Substitutions in an antibody Fv directed at arsenate reductase

The target is arsenate reductase (glutaredoxin) from Bacteroidota: MKLLVYHNGECSKCRSLTELLQSKGAEVEYKFYLHEPLTTDELKGLLQKLQLPVMDIVRTSEPLFAEQFEGKELNEEGCLQVIIDNPILLQRPIVVYGGKAVIARPAEKVLEIL

We start from this antibody Fv: VH: EVQLVESGGGLVKPGGSLKLSCTASGFTLRNYRMSWVRQTPEKRLEWVAFIQLFEDSAYYPDTVKGRFTISRDNAENTLYLQMSSLKSEDTAIYYCARSKKGSLAYWGLGTTLTVSS VL: DIQMTQSPSSLSASLGGRVTITCKASQDVDDQLAWYQHKPGKGPRLLIHYANRLLPGIPSRFSGSGSGRDYSFSISNLEPEDVATYYCLQNDQGQSFGAGTKLELK

Backbone model:
């Protein structure tokens, strides 16, 4: 069964995860989510597998975070739509394996779902 | 105008408990990440809790995890820090802070906790 | 928890001079690095966020640089009002402050 990795090649933590998974001989499918559209159903599925609140999958380190989130009256659906419209705001890397997922920060967290 | 006012500090014996309050005005508290940060007598700044916007997800460093609880009352626009099992190392000025552009930009003047026998 | 190592712990410099303060993180903090000025009796004042972006109203003689784990903060053309303690803060995972740098004028 393949690992599915939501990946951004410009992210140092995504590169660290790639190195770890290669050292384990893992079979990996990559989603380059900046170039492949995200959907509401996909993100809801991720949240369910992660067992995390929606704000935990948002990159607060991005400059766009303040513009899109701070001071806004949003709900879960609104937050998901902001991520869909601005995929750079998705926290990465996210690894899905079967019915489980993890935010691999640090990369070794992926071992929790293997 | 953004304003944060801390209260509830005082003198407490080791092992005791205390609840701090931070009343916010000029903004809706739940729409921002809110933090408690303390300044020790050695002039170090230490984050002790934050609560995420919208949701009541709370986060703590290992030094206070299990002893401190951050919460908020959205109807009163007030942030709380419930502290228990207090140690002399918890002696500090405690600040309430609100984010702006991902960083803690608005701070109160602080309320002082002294933990001493 | 991410550790922030700030250097030096204190500085003494002349009016009109330049100083540089550094912070090193125990891991990559994705440029989520801020610099604060703190004077007694006041709350900390945010000067720079996202490593190198000045907040509105902050003079351009303050600057920040760096990436990954290694960050620098500089003040040029030092003025008497710059006497303060300066802190870095990372916001990437939790919130971690450096130990502070006390700046004095000669």
């Amino acid at each position: 069964m393949k690992l599915l990795v939501y990946h951004n090649g410009e992210c140092s933590k995504c590169r660290s995860l790639t190195e770890l998974l290669q050292s384990k001989g893992a079979e990996v499918e990559y989603k380059f989510y900046l170039h492949e559209p995200l959907t509401t159903d996909e993100l809801k599925g991720l949240l369910q597998k992660l067992q995390l609140p929606v704000m935990d999958i948002v990159r607060t380190s991005e400059p766009l975070f303040a513009e899109q989130f701070e001071g806004k009256e949003l709900n879960e659906e609104g937050c998901l739509q902001v991520i869909i419209d601005n995929p750079i705001l998705l926290q990465r890397p996210i690894v899905v394996y079967g019915g489980k997922a993890v935010i691999a920060r640090p990369a070794e967290k992926v071992l929790e779902i293997l | 105008e953004v304003q944060l006012v801390e209260s509830g500090g005082g003198l407490v014996k080791p092992g005791g408990s205390l609840k701090l309050s931070c009343t916010a005005s000029g903004f809706t508290l739940r729409n921002y990440r809110m933090s408690w940060v303390r300044q020790t007598p050695e002039k170090r700044l230490e984050w002790v809790a934050f609560i995420q916007l919208f949701e009541d997800s709370a986060y703590y460093p290992d030094t206070v995890k299990g002893r401190f609880t951050i919460s908020r009352d959205n109807a009163e626009n007030t942030l709380y820090l419930q502290m228990s099992s207090l140690k002399s190392e918890d002696t500090a000025i405690y600040y309430c802070a609100r984010s702006k552009k991902g960083s803690l930009a608005y701070w109160g003047l602080g309320t002082t906790l002294t933990v001493s026998s | 928890d991410i550790q922030m190592t700030q250097s030096p712990s204190s500085l003494s410099a002349s009016l009109g001079g330049r100083v540089t303060i550094t912070c090193k993180a125990s891991q990559d903090v994705d440029d989520q690095l801020a610099w604060y000025q703190h004077k007694p009796g006041k709350g900390p004042r945010l000067l720079i966020h996202y490593a190198n972006r000045l907040l509105p109203g902050i003079p351009s003689r303050f600057s920040g640089s760096g990436s990954g784990r290694d960050y620098s903060f500089s003040i040029s053309n030092l003025e008497p009002e710059d006497v303060a303690t300066y802190y870095c803060l990372q916001n990437d995972q939790g919130q971690s402050f450096g130990a502070g740098t006390k700046l004095e004028l000669k």

Binder residues carry HC or LC, for heavy or light chain, and are numbered sequentially along each chain. Residues without a prefix belong to the target. All the structures and binding effects here come from a computer model, with no laboratory measurement behind them.

At the site, the HC loops cover a hydrophobic patch around M55 and L74 and hydrogen-bond to the acidic D56, E70 and E73. The LC rests against S61 and P63 and offers aspartates to the basic K13, R59 and R105. We compare each variant with the running best, initially this starting design.

LC D30G is predicted to be harmless, with no real change, so we keep the aspartate. Glycine gives up salt bridges to R59 and R105, and neighbouring contacts with S12 and K13 go too. Perhaps these polar interactions barely repay the cost of shedding water.

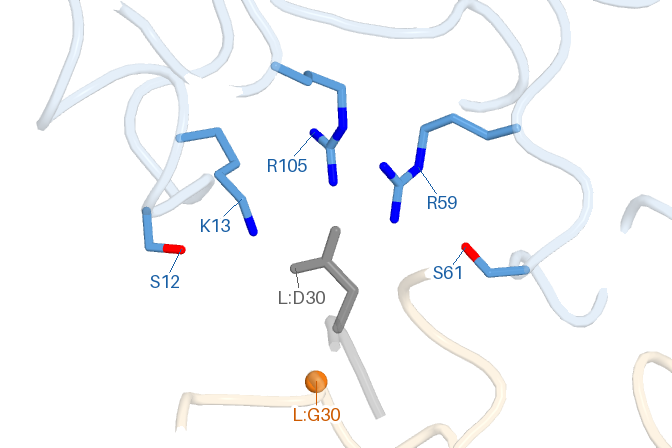
LC D30G near S12, K13, R59 and R105, with the old side chain gray, the new one orange and target residues blue. Each close-up shows one of several predicted models, with close polar atoms joined by dashes; some don't hold up in repeat predictions, and the text doesn't count them.

With HC S99N, predicted affinity decreases. The serine hydrogen-bonds to E70, and the longer asparagine may not fit there, but the modelled complex is too uncertain to tell.

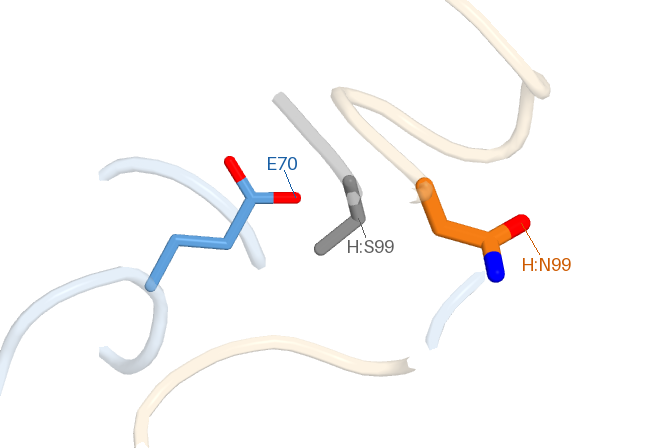
HC S99N beside E70.

HC L53H + HC S57P gives a large predicted loss. The leucine lies against M55, the serine grazes P53, and the variant has no reliable placement. A polar ring on a hydrophobic patch could be responsible, as could a proline constraining the loop.

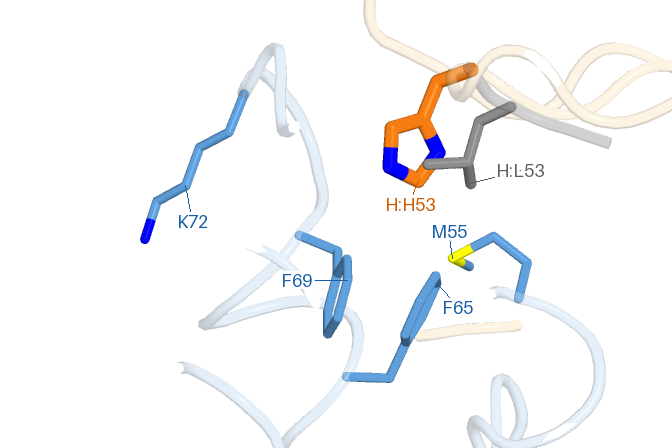
HC L53H with M55, F65 and F69.

HC N31L brings a predicted gain and becomes the running best. The backbone hydrogen bond to G71 survives, while asparagine's hydrogen bond to E73 gives way to packing that extends from G71 across K72 and E73. Even charged residues have nonpolar stretches, which leucine probably covers. Elsewhere, HC R33 gains a hydrogen bond to T60, and HC E55 loses one to the V54 backbone.

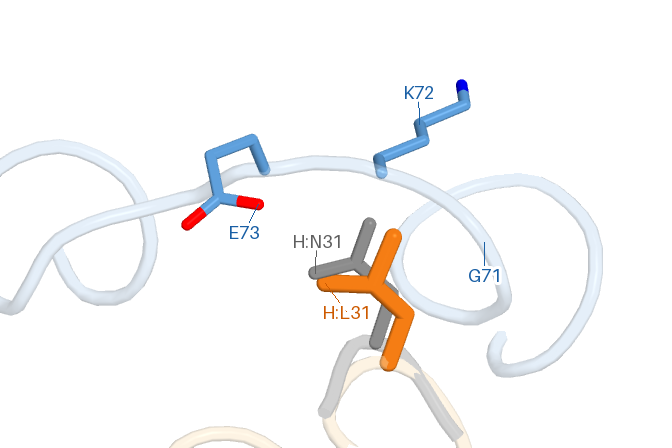
HC N31L along G71, K72 and E73.

For HC R33E + LC D30E, predicted affinity decreases sharply. HC E33 retains the hydrogen bond to T60 and adds contact with F65. LC E30 trades a salt bridge with R59 for one with R92 and hydrogen-bonds to S12. These contacts do not explain the loss, though reversing a charge near the target's acidic stretch may be costly.

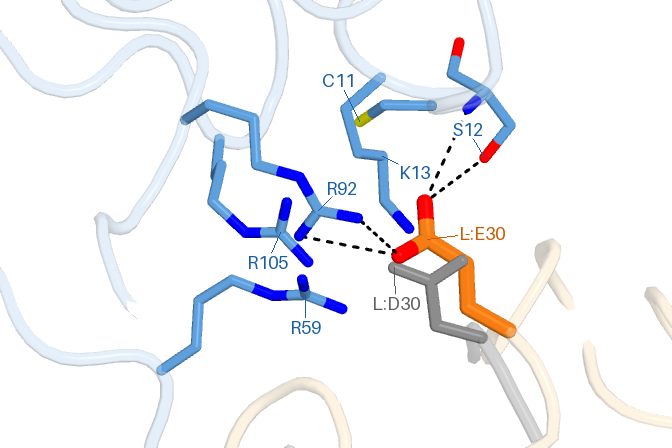
LC D30E among S12, R59 and R92.

HC R30I + LC Q32E + LC D92T is predicted to be very harmful. It removes the charges that pair HC R30 with E73 and LC D92 with K13 and R105, and puts an acid where glutamine meets S61. No dependable structure emerges, and we cannot separate the three effects.

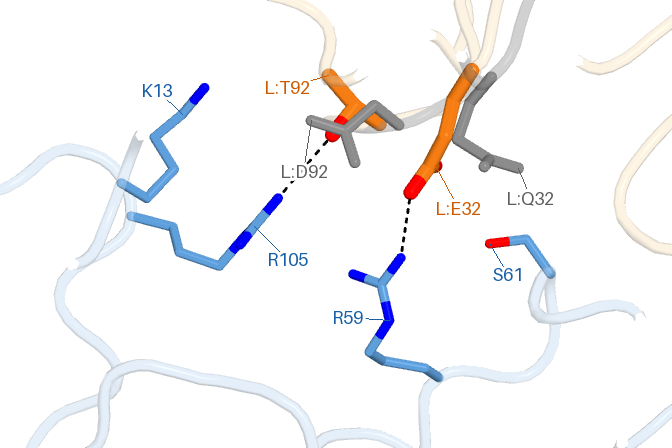
LC Q32E + LC D92T with K13, S61 and R105.

HC R33E + HC S57T produces a large predicted loss. Beforehand, the arginine bonds to T60 and the serine brushes P53 and D56; afterwards, the contacts are uncertain. Two large losses now share HC R33E, which casts suspicion on it without isolating it.

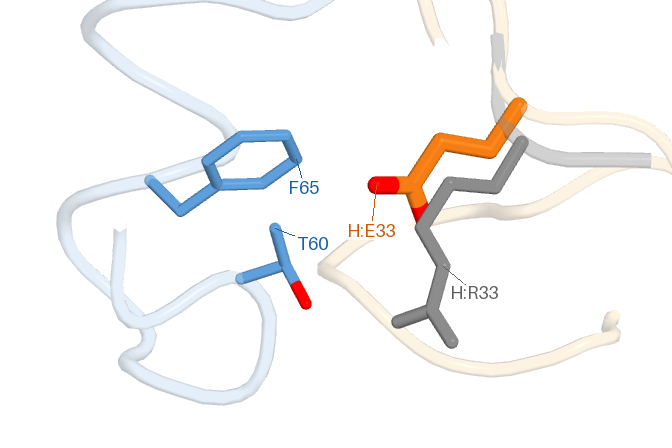
HC R33E near T60 and F65.

Predicted affinity decreases with HC Q52R + LC Q93E. HC R52 stays against M55 and adds a salt bridge to D56, while LC E93 replaces a hydrogen bond to the R105 backbone with a salt bridge to its side chain. Both look attractive, so the contacts leave this result unexplained.

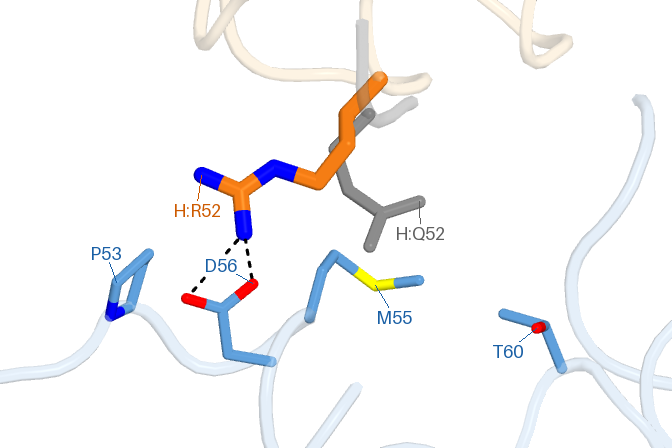
HC Q52R beside M55 and D56.

HC L53W + HC S57R is predicted to be harmful. Tryptophan keeps leucine's contacts with M55 and F65 but loses F69. Arginine, replacing a loosely engaged serine, meets P53 and pairs with D56. Meanwhile, the hydrogen bonds from HC L31 to G71 and HC R33 to T60 disappear, suggesting that the added bulk displaces the neighbouring loop.

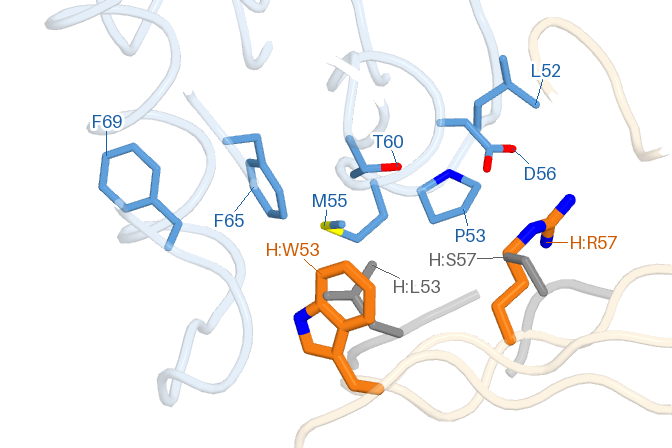
HC L53W + HC S57R with P53, M55, D56, F65 and F69.

With HC R30K + HC L31P + LC D92T, the predicted loss is large. The model cannot settle the complex, so we reason from the old contacts. Lysine could still pair with E73, but proline may distort the backbone that bonds to G71, and threonine lacks the charge to pair with K13 and R105.

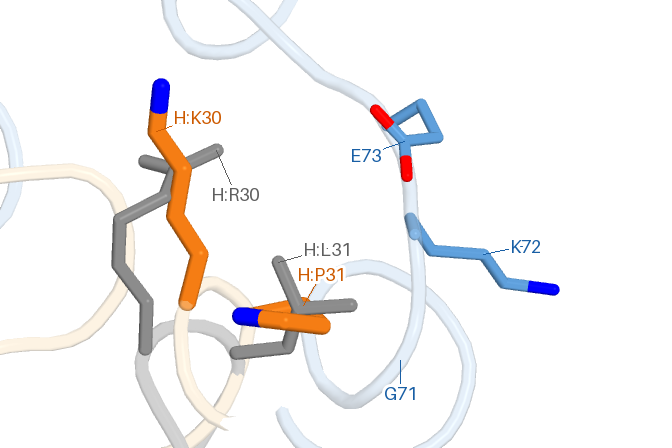
HC R30K + HC L31P near G71, K72 and E73.

For HC F54L + HC S57T + LC D30E, predicted affinity increases, and all three substitutions carry forward. Phenylalanine's broad contact with M55, F69, K72, L74 and C79 shrinks to leucine's light touch on the last two. Threonine sits more firmly against P53 than serine does. The longer LC E30 reaches K13, R92 and R105 in place of R59. That richer charge network may help, but the credit belongs to the set.

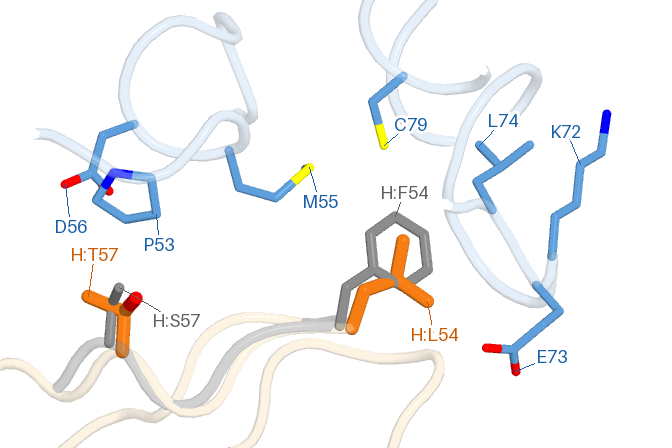
HC F54L + HC S57T with P53, M55, L74 and C79.

HC K101G is predicted to be helpful and joins the running best. Its backbone hydrogen bond to E70 persists, and neighbouring HC G102 gains a backbone-to-backbone bond with T60. Glycine's flexibility plausibly lets the loop settle closer.

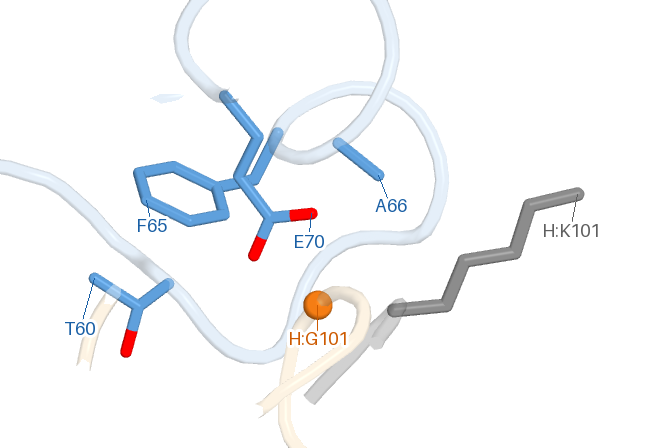
HC K101G near T60 and E70.

HC Y32K + LC Q32N decreases predicted affinity greatly. Tyrosine lies over E70 and G71, and glutamine against S61; their replacements cannot be placed reliably. Losing the flat ring, shortening the amide side chain, or both may undo the fit.

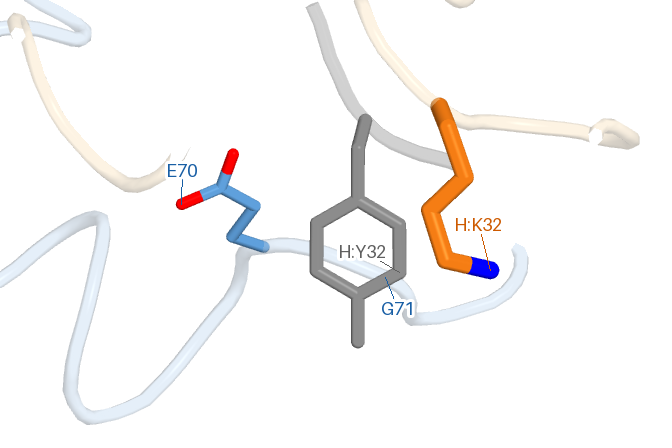
HC Y32K beside E70 and G71.

HC L29I + LC Q93E yields a predicted gain, and we keep both. Neither residue at HC position 29 makes steady contact with the target. LC E93 turns a glancing contact with R105 into packing and a salt bridge. Hydrogen bonds also form from HC S99 to E70 and from LC Q32 and LC Y50 to the S61 backbone, although HC R33 and HC L53 lose some packing. LC Q93E also appears in the earlier loss with HC Q52R, so its own contribution remains unclear.

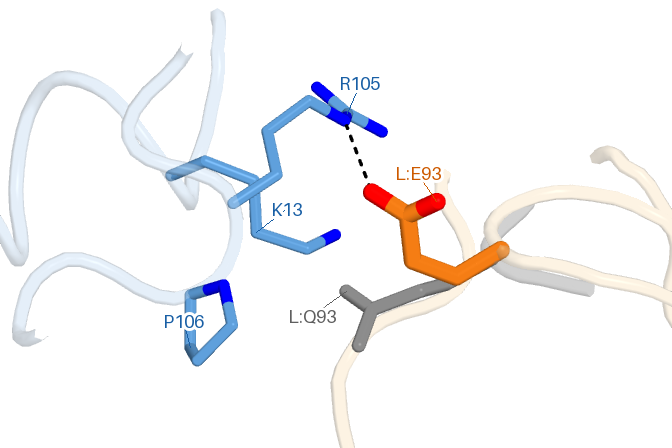
LC Q93E with K13, R105 and P106.

HC L54T leaves predicted affinity about level, and the running best stands. Leucine, by now against E73 and L74, gives way to a threonine that touches M55 and N75 and hydrogen-bonds to the L74 backbone. Any benefit may be offset as HC L53 loses F65 and HC E55 leaves M55 and approaches the like-charged E76.

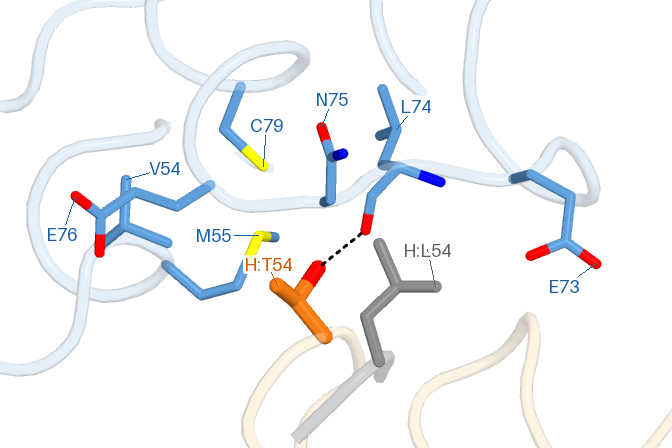
HC L54T among M55, E73, L74 and N75.

HC L31N + HC G101K + LC E30D, restoring three starting residues, causes a large predicted loss. In the running best, these positions cover G71 through E73, bond to E70, and engage C11, S12 and R92, respectively. The variant's arrangement is uncertain, but the result agrees with the separate gains from HC N31L and HC K101G.

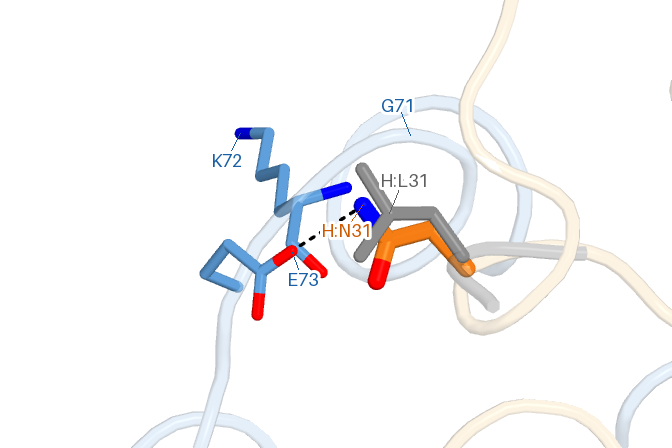
HC L31N along G71, K72 and E73.

The best design overall carries HC L29I + HC N31L + HC F54L + HC S57T + HC K101G + LC D30E + LC Q93E. It has a confidently modelled interface and a large predicted gain over the start.

Its sequence is: VH: EVQLVESGGGLVKPGGSLKLSCTASGFTIRLYRMSWVRQTPEKRLEWVAFIQLLEDTAYYPDTVKGRFTISRDNAENTLYLQMSSLKSEDTAIYYCARSKGGSLAYWGLGTTLTVSS VL: DIQMTQSPSSLSASLGGRVTITCKASQDVEDQLAWYQHKPGKGPRLLIHYANRLLPGIPSRFSGSGSGRDYSFSISNLEPEDVATYYCLQNDEGQSFGAGTKLELK

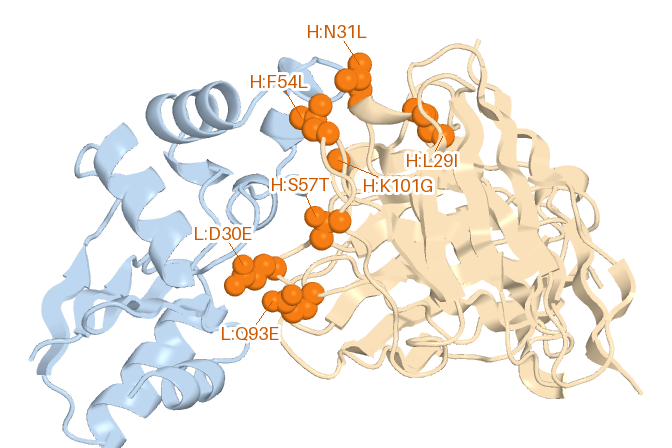
The final complex, with the target pale blue, the binder pale orange and side chains that differ from the start as orange spheres.

So what does this target want? The predictions most directly favor leucine at HC 31, covering G71 through E73, and small residues near E70: serine at HC 99 and glycine at HC 101. Combined substitutions support keeping HC R30 paired with E73, the HC Y32 ring over E70 and G71, and the moderately sized, hydrophobic HC L53 on M55 and F65. HC T57 rests on P53, and HC 54 accepts leucine or threonine.

On the LC, the favored design holds S61 with LC Q32 and meets the basic patch with acids: LC D92 at K13 and R105, LC E93 at R105, and LC E30 at R92, although the starting design tolerates glycine at LC 30.

The predictions disfavor asparagine at HC 99. With less certainty, because these substitutions come only in combinations, they also argue against an acid at HC 33, histidine or tryptophan at HC 53, proline in the contacting loops, and removing the charge of LC D92. An extra salt bridge is no guarantee of a predicted gain.